Tuning a nanobody against a cupin protein, round by round

A tryptophan, with its broad, flat ring, stands out among the loops where this nanobody (VHH) meets its target, a cupin type-1 domain-containing protein from Roseobacteraceae. All the structures and binding outcomes here are computed from models of the complex, and none is measured.

Target sequence: MTFFKTITLITVLSMPSFALAEVSKLTLSEMPLNQTPIDGVSSAMMSGSMGTEGVFGANAVMEGGSVFPPHSHPDARMSLVIEGTMYLGVGTSVDPDAEQVFKAGTVALTPAGVPHWMAARDGDVRILEIGTGPTTTDWTED

Starting nanobody: QVQLVESGGGLVQAGGSLRLSCAASGSIPRINSAGWYRQAPGKQRELVAAIILTGRKNYADSVKGRFTLSRDNAKNTVYLQMNSLKPEDTAVYYCNVQDIDQYWGQGTQVTVSS

In silico complex, binder last:
Amino acid sequence: MTFFKTITLITVLSMPSFALAEVSKLTLSEMPLNQTPIDGVSSAMMSGSMGTEGVFGANAVMEGGSVFPPHSHPDARMSLVIEGTMYLGVGTSVDPDAEQVFKAGTVALTPAGVPHWMAARDGDVRILEIGTGPTTTDWTED
Amino acid sequence: QVQLVESGGGLVQAGGSLRLSCAASGSIPRINSAGWYRQAPGKQRELVAAIILTGRKNYADSVKGRFTLSRDNAKNTVYLQMNSLKPEDTAVYYCNVQDIDQYWGQGTQVTVSS
Repeated sequence: MTFFKTITLITVLSMPSFALAEVSKLTLSEMPLNQTPIDGVSSAMMSGSMGTEGVFGANAVMEGGSVFPPHSHPDARMSLVIEGTMYLGVGTSVDPDAEQVFKAGTVALTPAGVPHWMAARDGDVRILEIGTGPTTTDWTED
Repeated sequence: QVQLVESGGGLVQAGGSLRLSCAASGSIPRINSAGWYRQAPGKQRELVAAIILTGRKNYADSVKGRFTLSRDNAKNTVYLQMNSLKPEDTAVYYCNVQDIDQYWGQGTQVTVSS
């Protein structure tokens, strides 16, 4: 008893694709950074703008021993640790004993309006900051 | 829309003093940070002094003890008192003010002769 199976080839219609934009490449460690008003903290915009509507990304480096003081933003913020270890606390006064530890590859998700601080207590830290504009840094330190 | 007007630059002998002023014109609802940067020929722009809304100040190590940043909120003005000036302080000094966006002055030349 022998059954022959007929295999039907499905003709795949290919449609031309139109590239609407060129893909860009950025190497975060090679970006020029600008000193911020906070000692040991430098940053530059990777994408977008903090002053306009839309998603932005900023490349930030904190030198070991630096502390970015308590502050909040009107946007929910993602802080992705690219290199090193970020220490982050919630509140309006720096308290090292209340900090959470974020190693490279982790993300801090900070809700809009929540006062928080960051510290580089174990060498230099590179952080990718992602949020939505328009936004600002509202200093909240007591 | 907002303009920063810098004044107080010039030529001074080493050991002398200058006072820079930066007055904001127009309406800035909230000055979140303000300060001074400088750029010498062939060098990258560097922070000299900054103050944030809470009153926390930051000074470059090269100017600590010689330069004093202050602000007058009623006049929307930031001052940089520069004492014991050195030839190495020769640069264009830029005022910077931030709220949502950053605003920059056009710069004022400071030249310290030996």

Numbering is sequential along each chain, with no antibody scheme applied. The tryptophan is the target's Trp139, and the site also includes the target stretch from Gln35 to Asp39. Each round mutates the nanobody and compares the result with the working design, the best so far.

What happens with Ile52Thr, in CDR2? Predicted affinity falls. The isoleucine lies against the target's Ile38 and Trp139, while the variant has no reliable modeled placement. Threonine is smaller and more polar, probably a poor match for these hydrophobic neighbors. Ile52 stays.

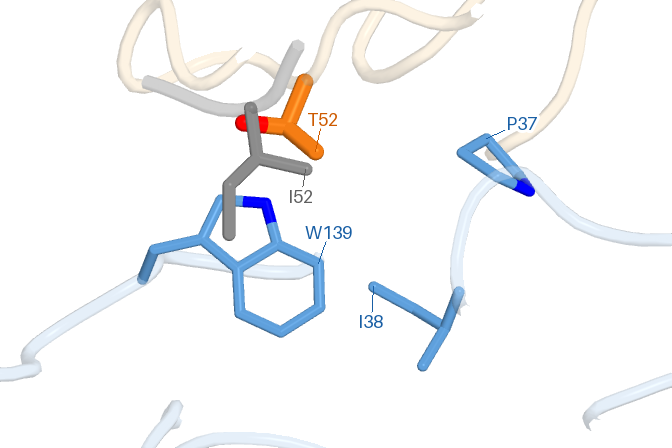
Ile52Thr near target Pro37, Ile38 and Trp139, with the old side chain in gray, the new one in orange and target residues in blue. The close-ups each come from a single predicted structure, whose polar contacts are dashed; the text goes by what most predictions agree on, which may be fewer bonds.

How does Ile52Val + Asp99Thr fare? It ranks lower and is dropped. Valine shortens the side chain facing the target's Ile38 and Trp139, and threonine replaces a CDR3 residue whose backbone hydrogen-bonds to target Thr136. The modeled complex is uncertain, and either mutation could be responsible.

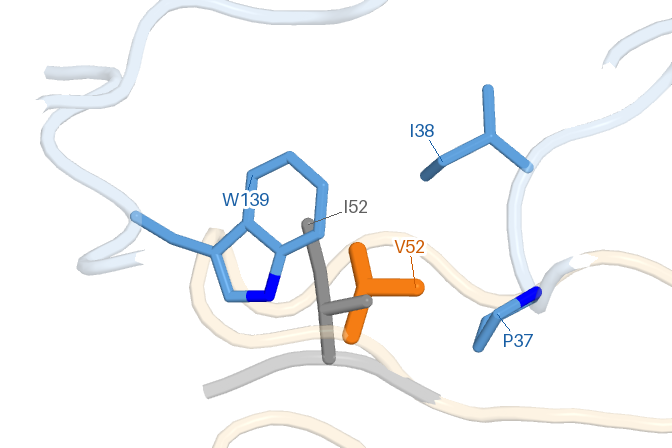
Ile52Val near target Pro37, Ile38 and Trp139, with the variant laid onto the earlier design's pose.

What about Asn32Val, in CDR1? The calculation disfavors it, so it is set aside. Asparagine hydrogen-bonds to the backbone of target Thr137, which a valine side chain cannot do. That loss may be the cause, though the variant's placement is too uncertain to tell.

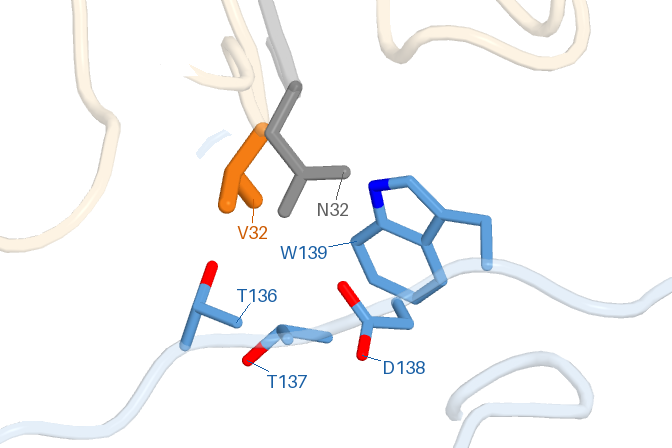
Asn32Val beside target residues Thr136 to Trp139.

Where does Asn58Asp, in CDR2, land? It scores below the working design and is discarded. Asn58 hydrogen-bonds to the backbone of target Pro37 and rests against target Asp39. The variant yields no dependable complex, but aspartate plausibly suffers from lacking the amide donor and bringing negative charge near another acid.

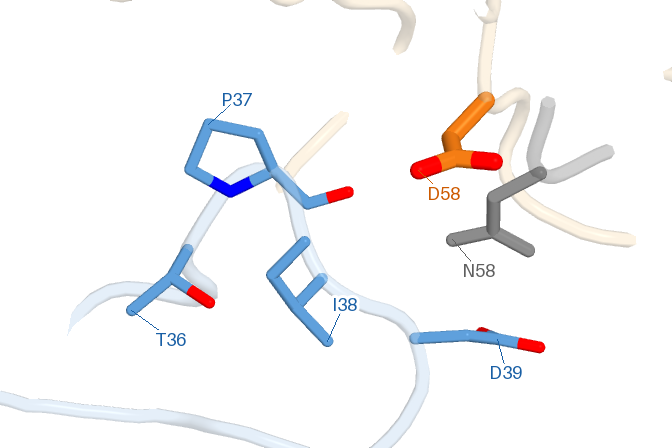
Asn58Asp beside target residues Thr36 to Asp39.

What does Asn32Thr do? Predicted affinity is about unchanged, and the starting design remains in place. The hydrogen bond to target Thr137 gives way to one from the nanobody's backbone to target Trp139, apparently an even trade.

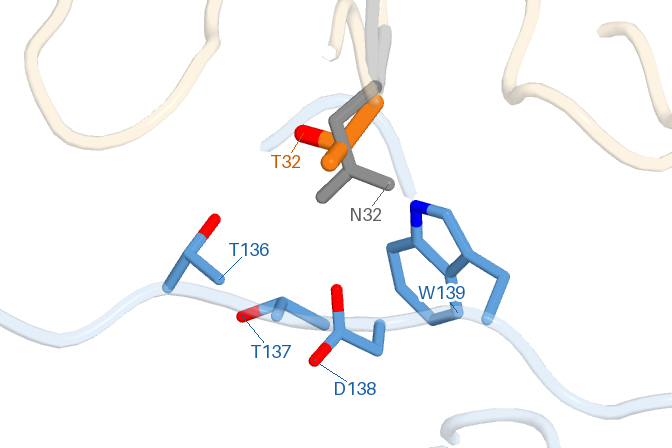
Asn32Thr beside target residues Thr136 to Trp139.

And Asn32Ser + Asp101Ser? Predicted affinity rises sharply, and this becomes the working design. Ser32 keeps the hydrogen bond to the target's Thr137 backbone and adds bonds to target Trp139 through both backbone and side chain. A small hydroxyl seems to fit well here. Position 101 only grazes target Gly51 before and after, but it sheds a charge, so the credit cannot be assigned to Ser32 alone.

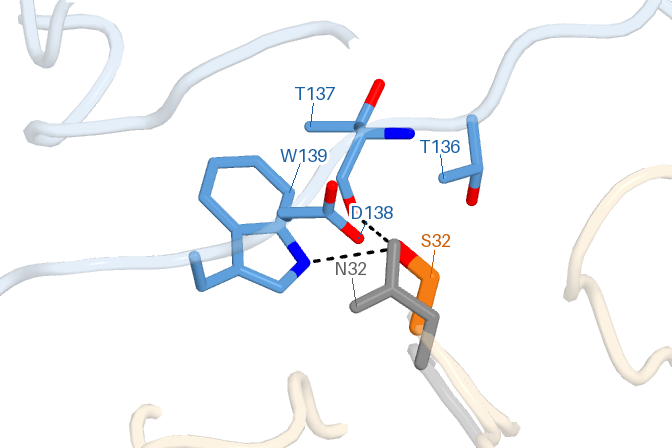
Asn32Ser beside target residues Thr136 to Trp139.

What follows from Ser32Arg + Ser101Thr? The pair ranks far lower, and both serines stay. No trustworthy complex emerges. Arginine may be too long for the spot where serine bonds to target Thr137 and Trp139, although the threonine near target Gly51 could also contribute.

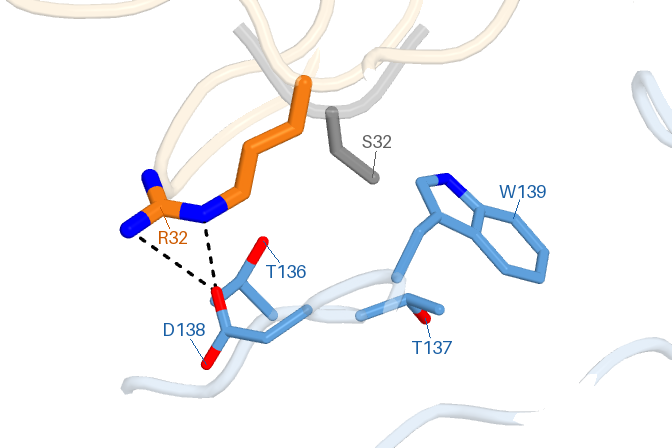
Ser32Arg beside target residues Thr136 to Trp139.

How does Leu53Ser, in CDR2, compare? It is strongly favored by the calculation and joins the working design. Leucine and serine both merely brush target Trp139, so the contacts do not explain the gain.

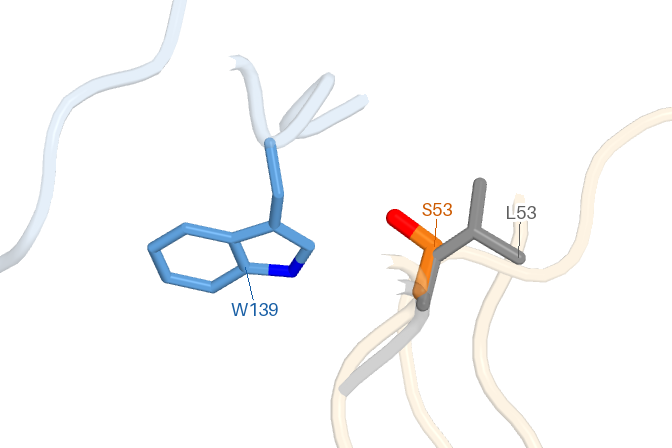
Leu53Ser near target Trp139.

What comes of Gln98Glu, in CDR3? It ranks about level and is not kept. Glutamine has no lasting target contact, and glutamate just reaches target Thr137. Nearby, the nanobody's Ile100 settles against target Thr136 as its Asp99 loses the backbone hydrogen bond there, changes that may offset each other.

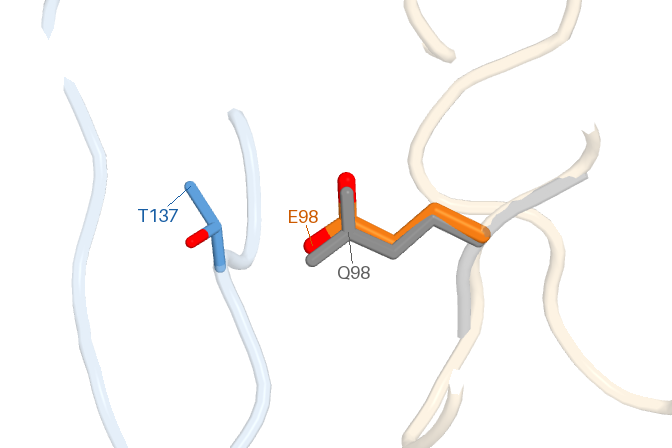
Gln98Glu near target Thr137.

How is Ser33Gly + Ala50Ser judged? Predicted affinity falls steeply, so neither is adopted. Both original residues sit against target Pro37. Glycine gives up that contact, while Ser50 keeps it and adds a hydrogen bond to the proline's backbone. An extra bond thus guarantees nothing, though the pairing hides which mutation costs more.

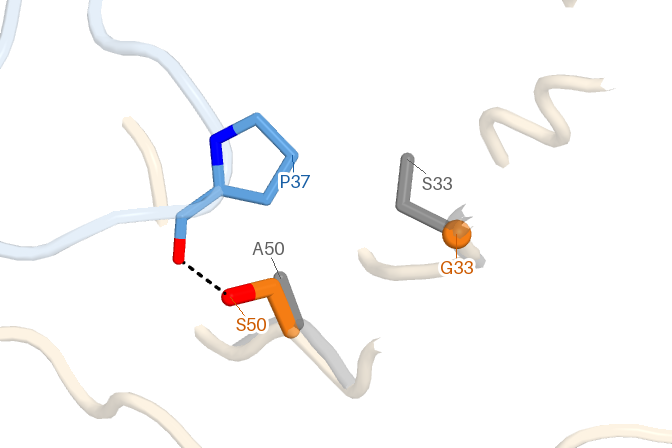
Ala50Ser and Ser33Gly around target Pro37.

What is the effect of Lys57Leu, in CDR2? The score is much the same, and the lysine stays. Neither residue holds a contact with the target, which probably explains the indifference.

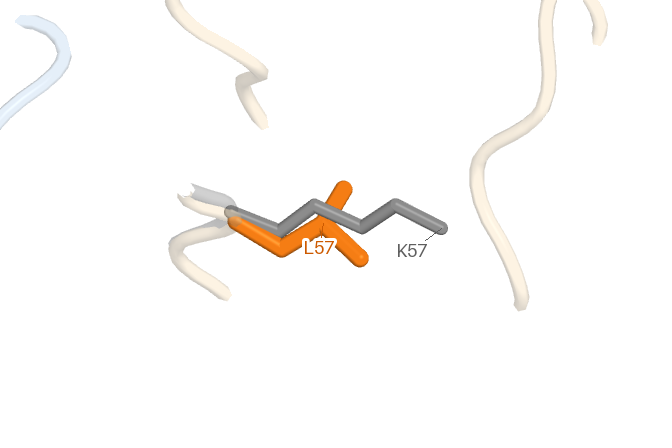
Lys57Leu, with no target residue close enough to be drawn.

Where does Ile52Leu rank? It comes in lower and is left behind. Leucine still meets the target's Ile38 and Trp139, but its different branching seems to shift the interface. The nanobody's Asn58 loses touch with target Asp39, its Asp61 comes near that like charge, and its Asp99 loses the bond to target Thr136. A new contact between nanobody Leu47 and target Pro37 apparently does not compensate.

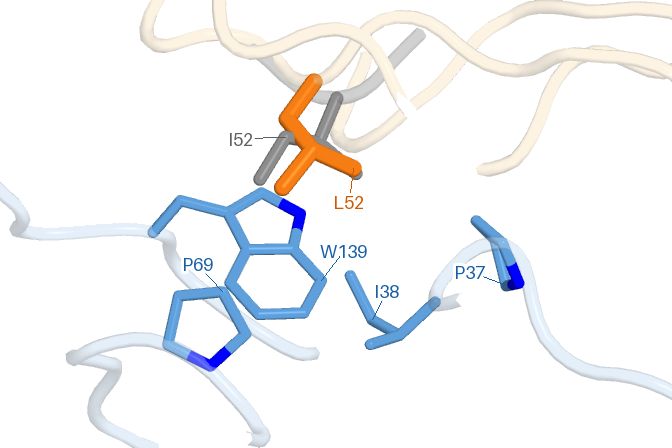
Ile52Leu among target Pro37, Ile38, Pro69 and Trp139.

What happens with Thr54Ser + Asn58Glu? The pair scores far below the working design and is dropped. Thr54 leans on target Trp139, whereas serine only skims it and target Glu141. Glu58 lies along the target's Pro37 and Ile38, and its hydrogen bond goes to the backbone of Asp39 instead of Pro37. Looser packing, an acid beside an acid, or both may account for the fall.

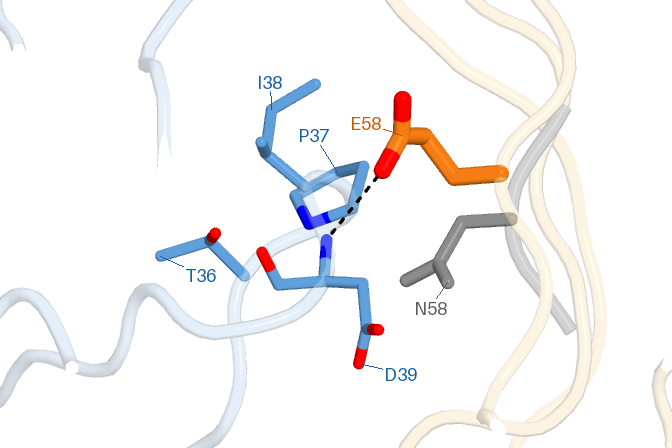
Asn58Glu beside target residues Thr36 to Asp39.

How does Ile52Asp do? The calculation strongly disfavors it, and isoleucine stays. The variant cannot be placed reliably, but burying a charge against the target's Ile38 and Trp139 would be costly, since neither can replace the water it gives up.

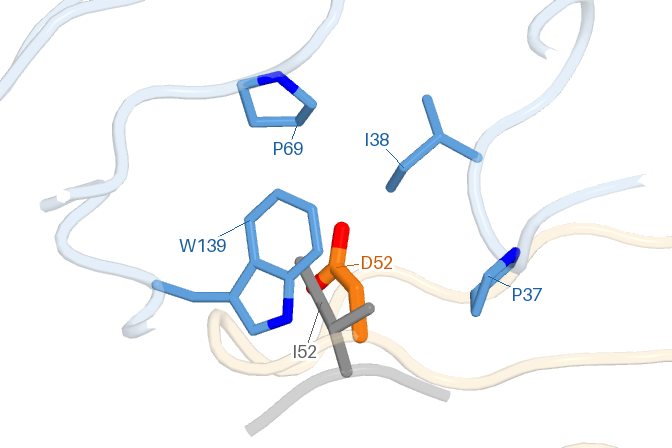
Ile52Asp near target Pro37, Ile38, Pro69 and Trp139, with the variant laid onto the earlier design's pose.

What about Arg30Lys + Ser32Met? Predicted affinity falls, so the working design stands. Arg30 forms a salt bridge with target Asp138, which lysine hardly reaches despite its equal charge. Methionine rests on target Thr137 and retains the backbone bond to target Trp139, but loses serine's other hydrogen bonds. Either loss could matter.

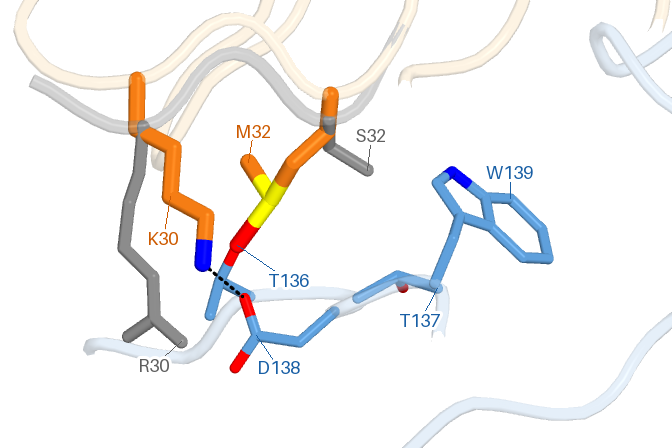
Ser32Met and Arg30Lys beside target residues Thr136 to Trp139.

Where does Thr54His leave the design? It ranks far lower and is not carried forward. Histidine keeps the contact with target Trp139, and also meets target Glu141 and hydrogen-bonds to its backbone. These contacts do not explain the fall, though the larger ring may fit awkwardly.

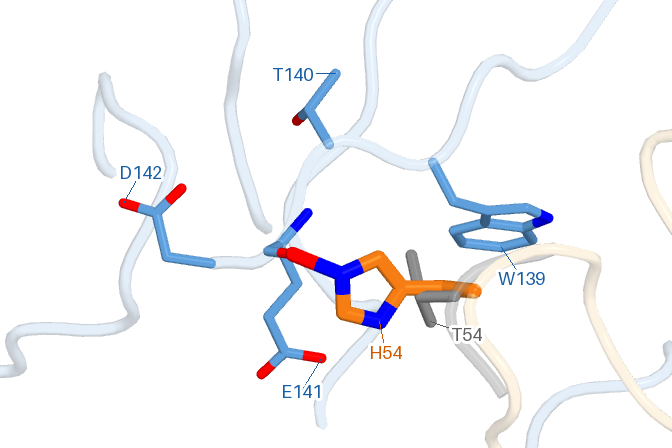
Thr54His beside target residues Trp139 to Asp142.

What does Asn58Tyr bring? Predicted affinity drops sharply, and Asn58 remains. With no dependable complex to inspect, one can only infer that a bulky ring cannot reproduce the amide's fit against the target's Pro37 and Asp39.

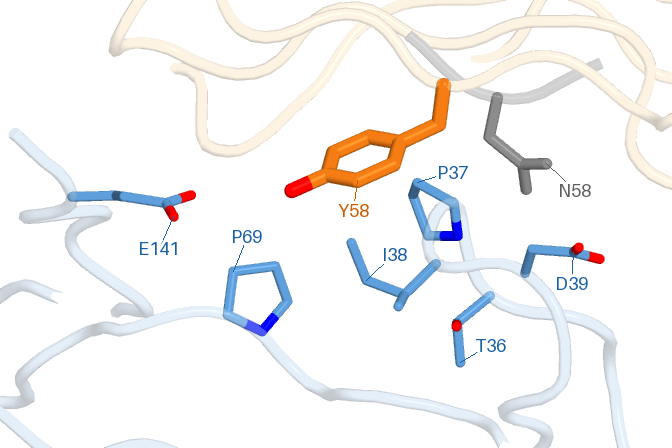
Asn58Tyr near target residues Thr36 to Asp39, Pro69 and Glu141.

How does Pro29His + Ser101Gly fare? It scores above the working design and replaces it. His29 lightly touches target Thr136, where proline had no steady contact, and Gly101 skims the target's Met50 and Thr135 as well as Gly51. The nanobody's Ile100 comes to rest on target Thr136 as its Asp99 loses the bond there. That same exchange brought no gain with Gln98Glu, so the cause is unclear, and neither mutation can claim it alone.

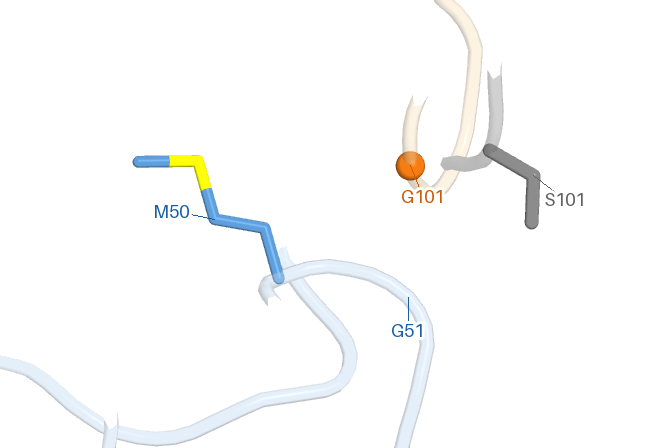
Ser101Gly near target Met50 and Gly51.

This is the best design overall, carrying Pro29His + Asn32Ser + Leu53Ser + Asp101Gly. It ranks far above the start, and its interface is predicted with confidence.

Final nanobody: QVQLVESGGGLVQAGGSLRLSCAASGSIHRISSAGWYRQAPGKQRELVAAIISTGRKNYADSVKGRFTLSRDNAKNTVYLQMNSLKPEDTAVYYCNVQDIGQYWGQGTQVTVSS

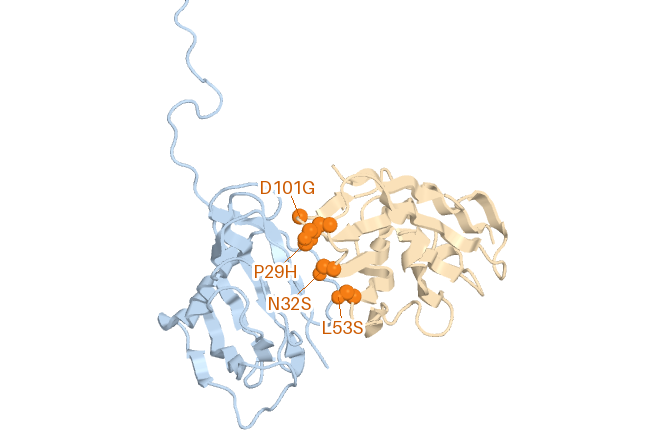
The whole final complex, with the target in pale blue, the nanobody in pale orange and side chains that differ from the start as orange spheres.

What, then, does this target want? Around its Trp139, the predictions favor a closely fitted nanobody surface: isoleucine at 52, reaching target Ile38 too, threonine at 54, and a small hydrogen-bonding residue at 32, with serine in the best designs. Around target Pro37, they favor keeping the nanobody's Ser33, Ala50 and the neutral amide of Asn58.

The modeled interface also holds salt bridges from nanobody Arg30 to target Asp138 and from nanobody Arg56 to target Glu141. Framework residues Tyr37 and Leu47 hydrogen-bond to target Gln35, and CDR3's Ile100 rests on the target's Pro134 and Thr136. Of these, only Arg30 is varied, and only in a pair. At the nanobody's edge, the predictions favor serine over leucine at 53, and His29 together with Gly101.

They disfavor polar, charged or reshaped side chains at 52, acids or a bulky ring at 58, histidine at 54, and valine at 32, where long side chains also rank lower in the pairs tried. In these models, additional contacts are no substitute for the fit already present around the target's Trp139 and Pro37.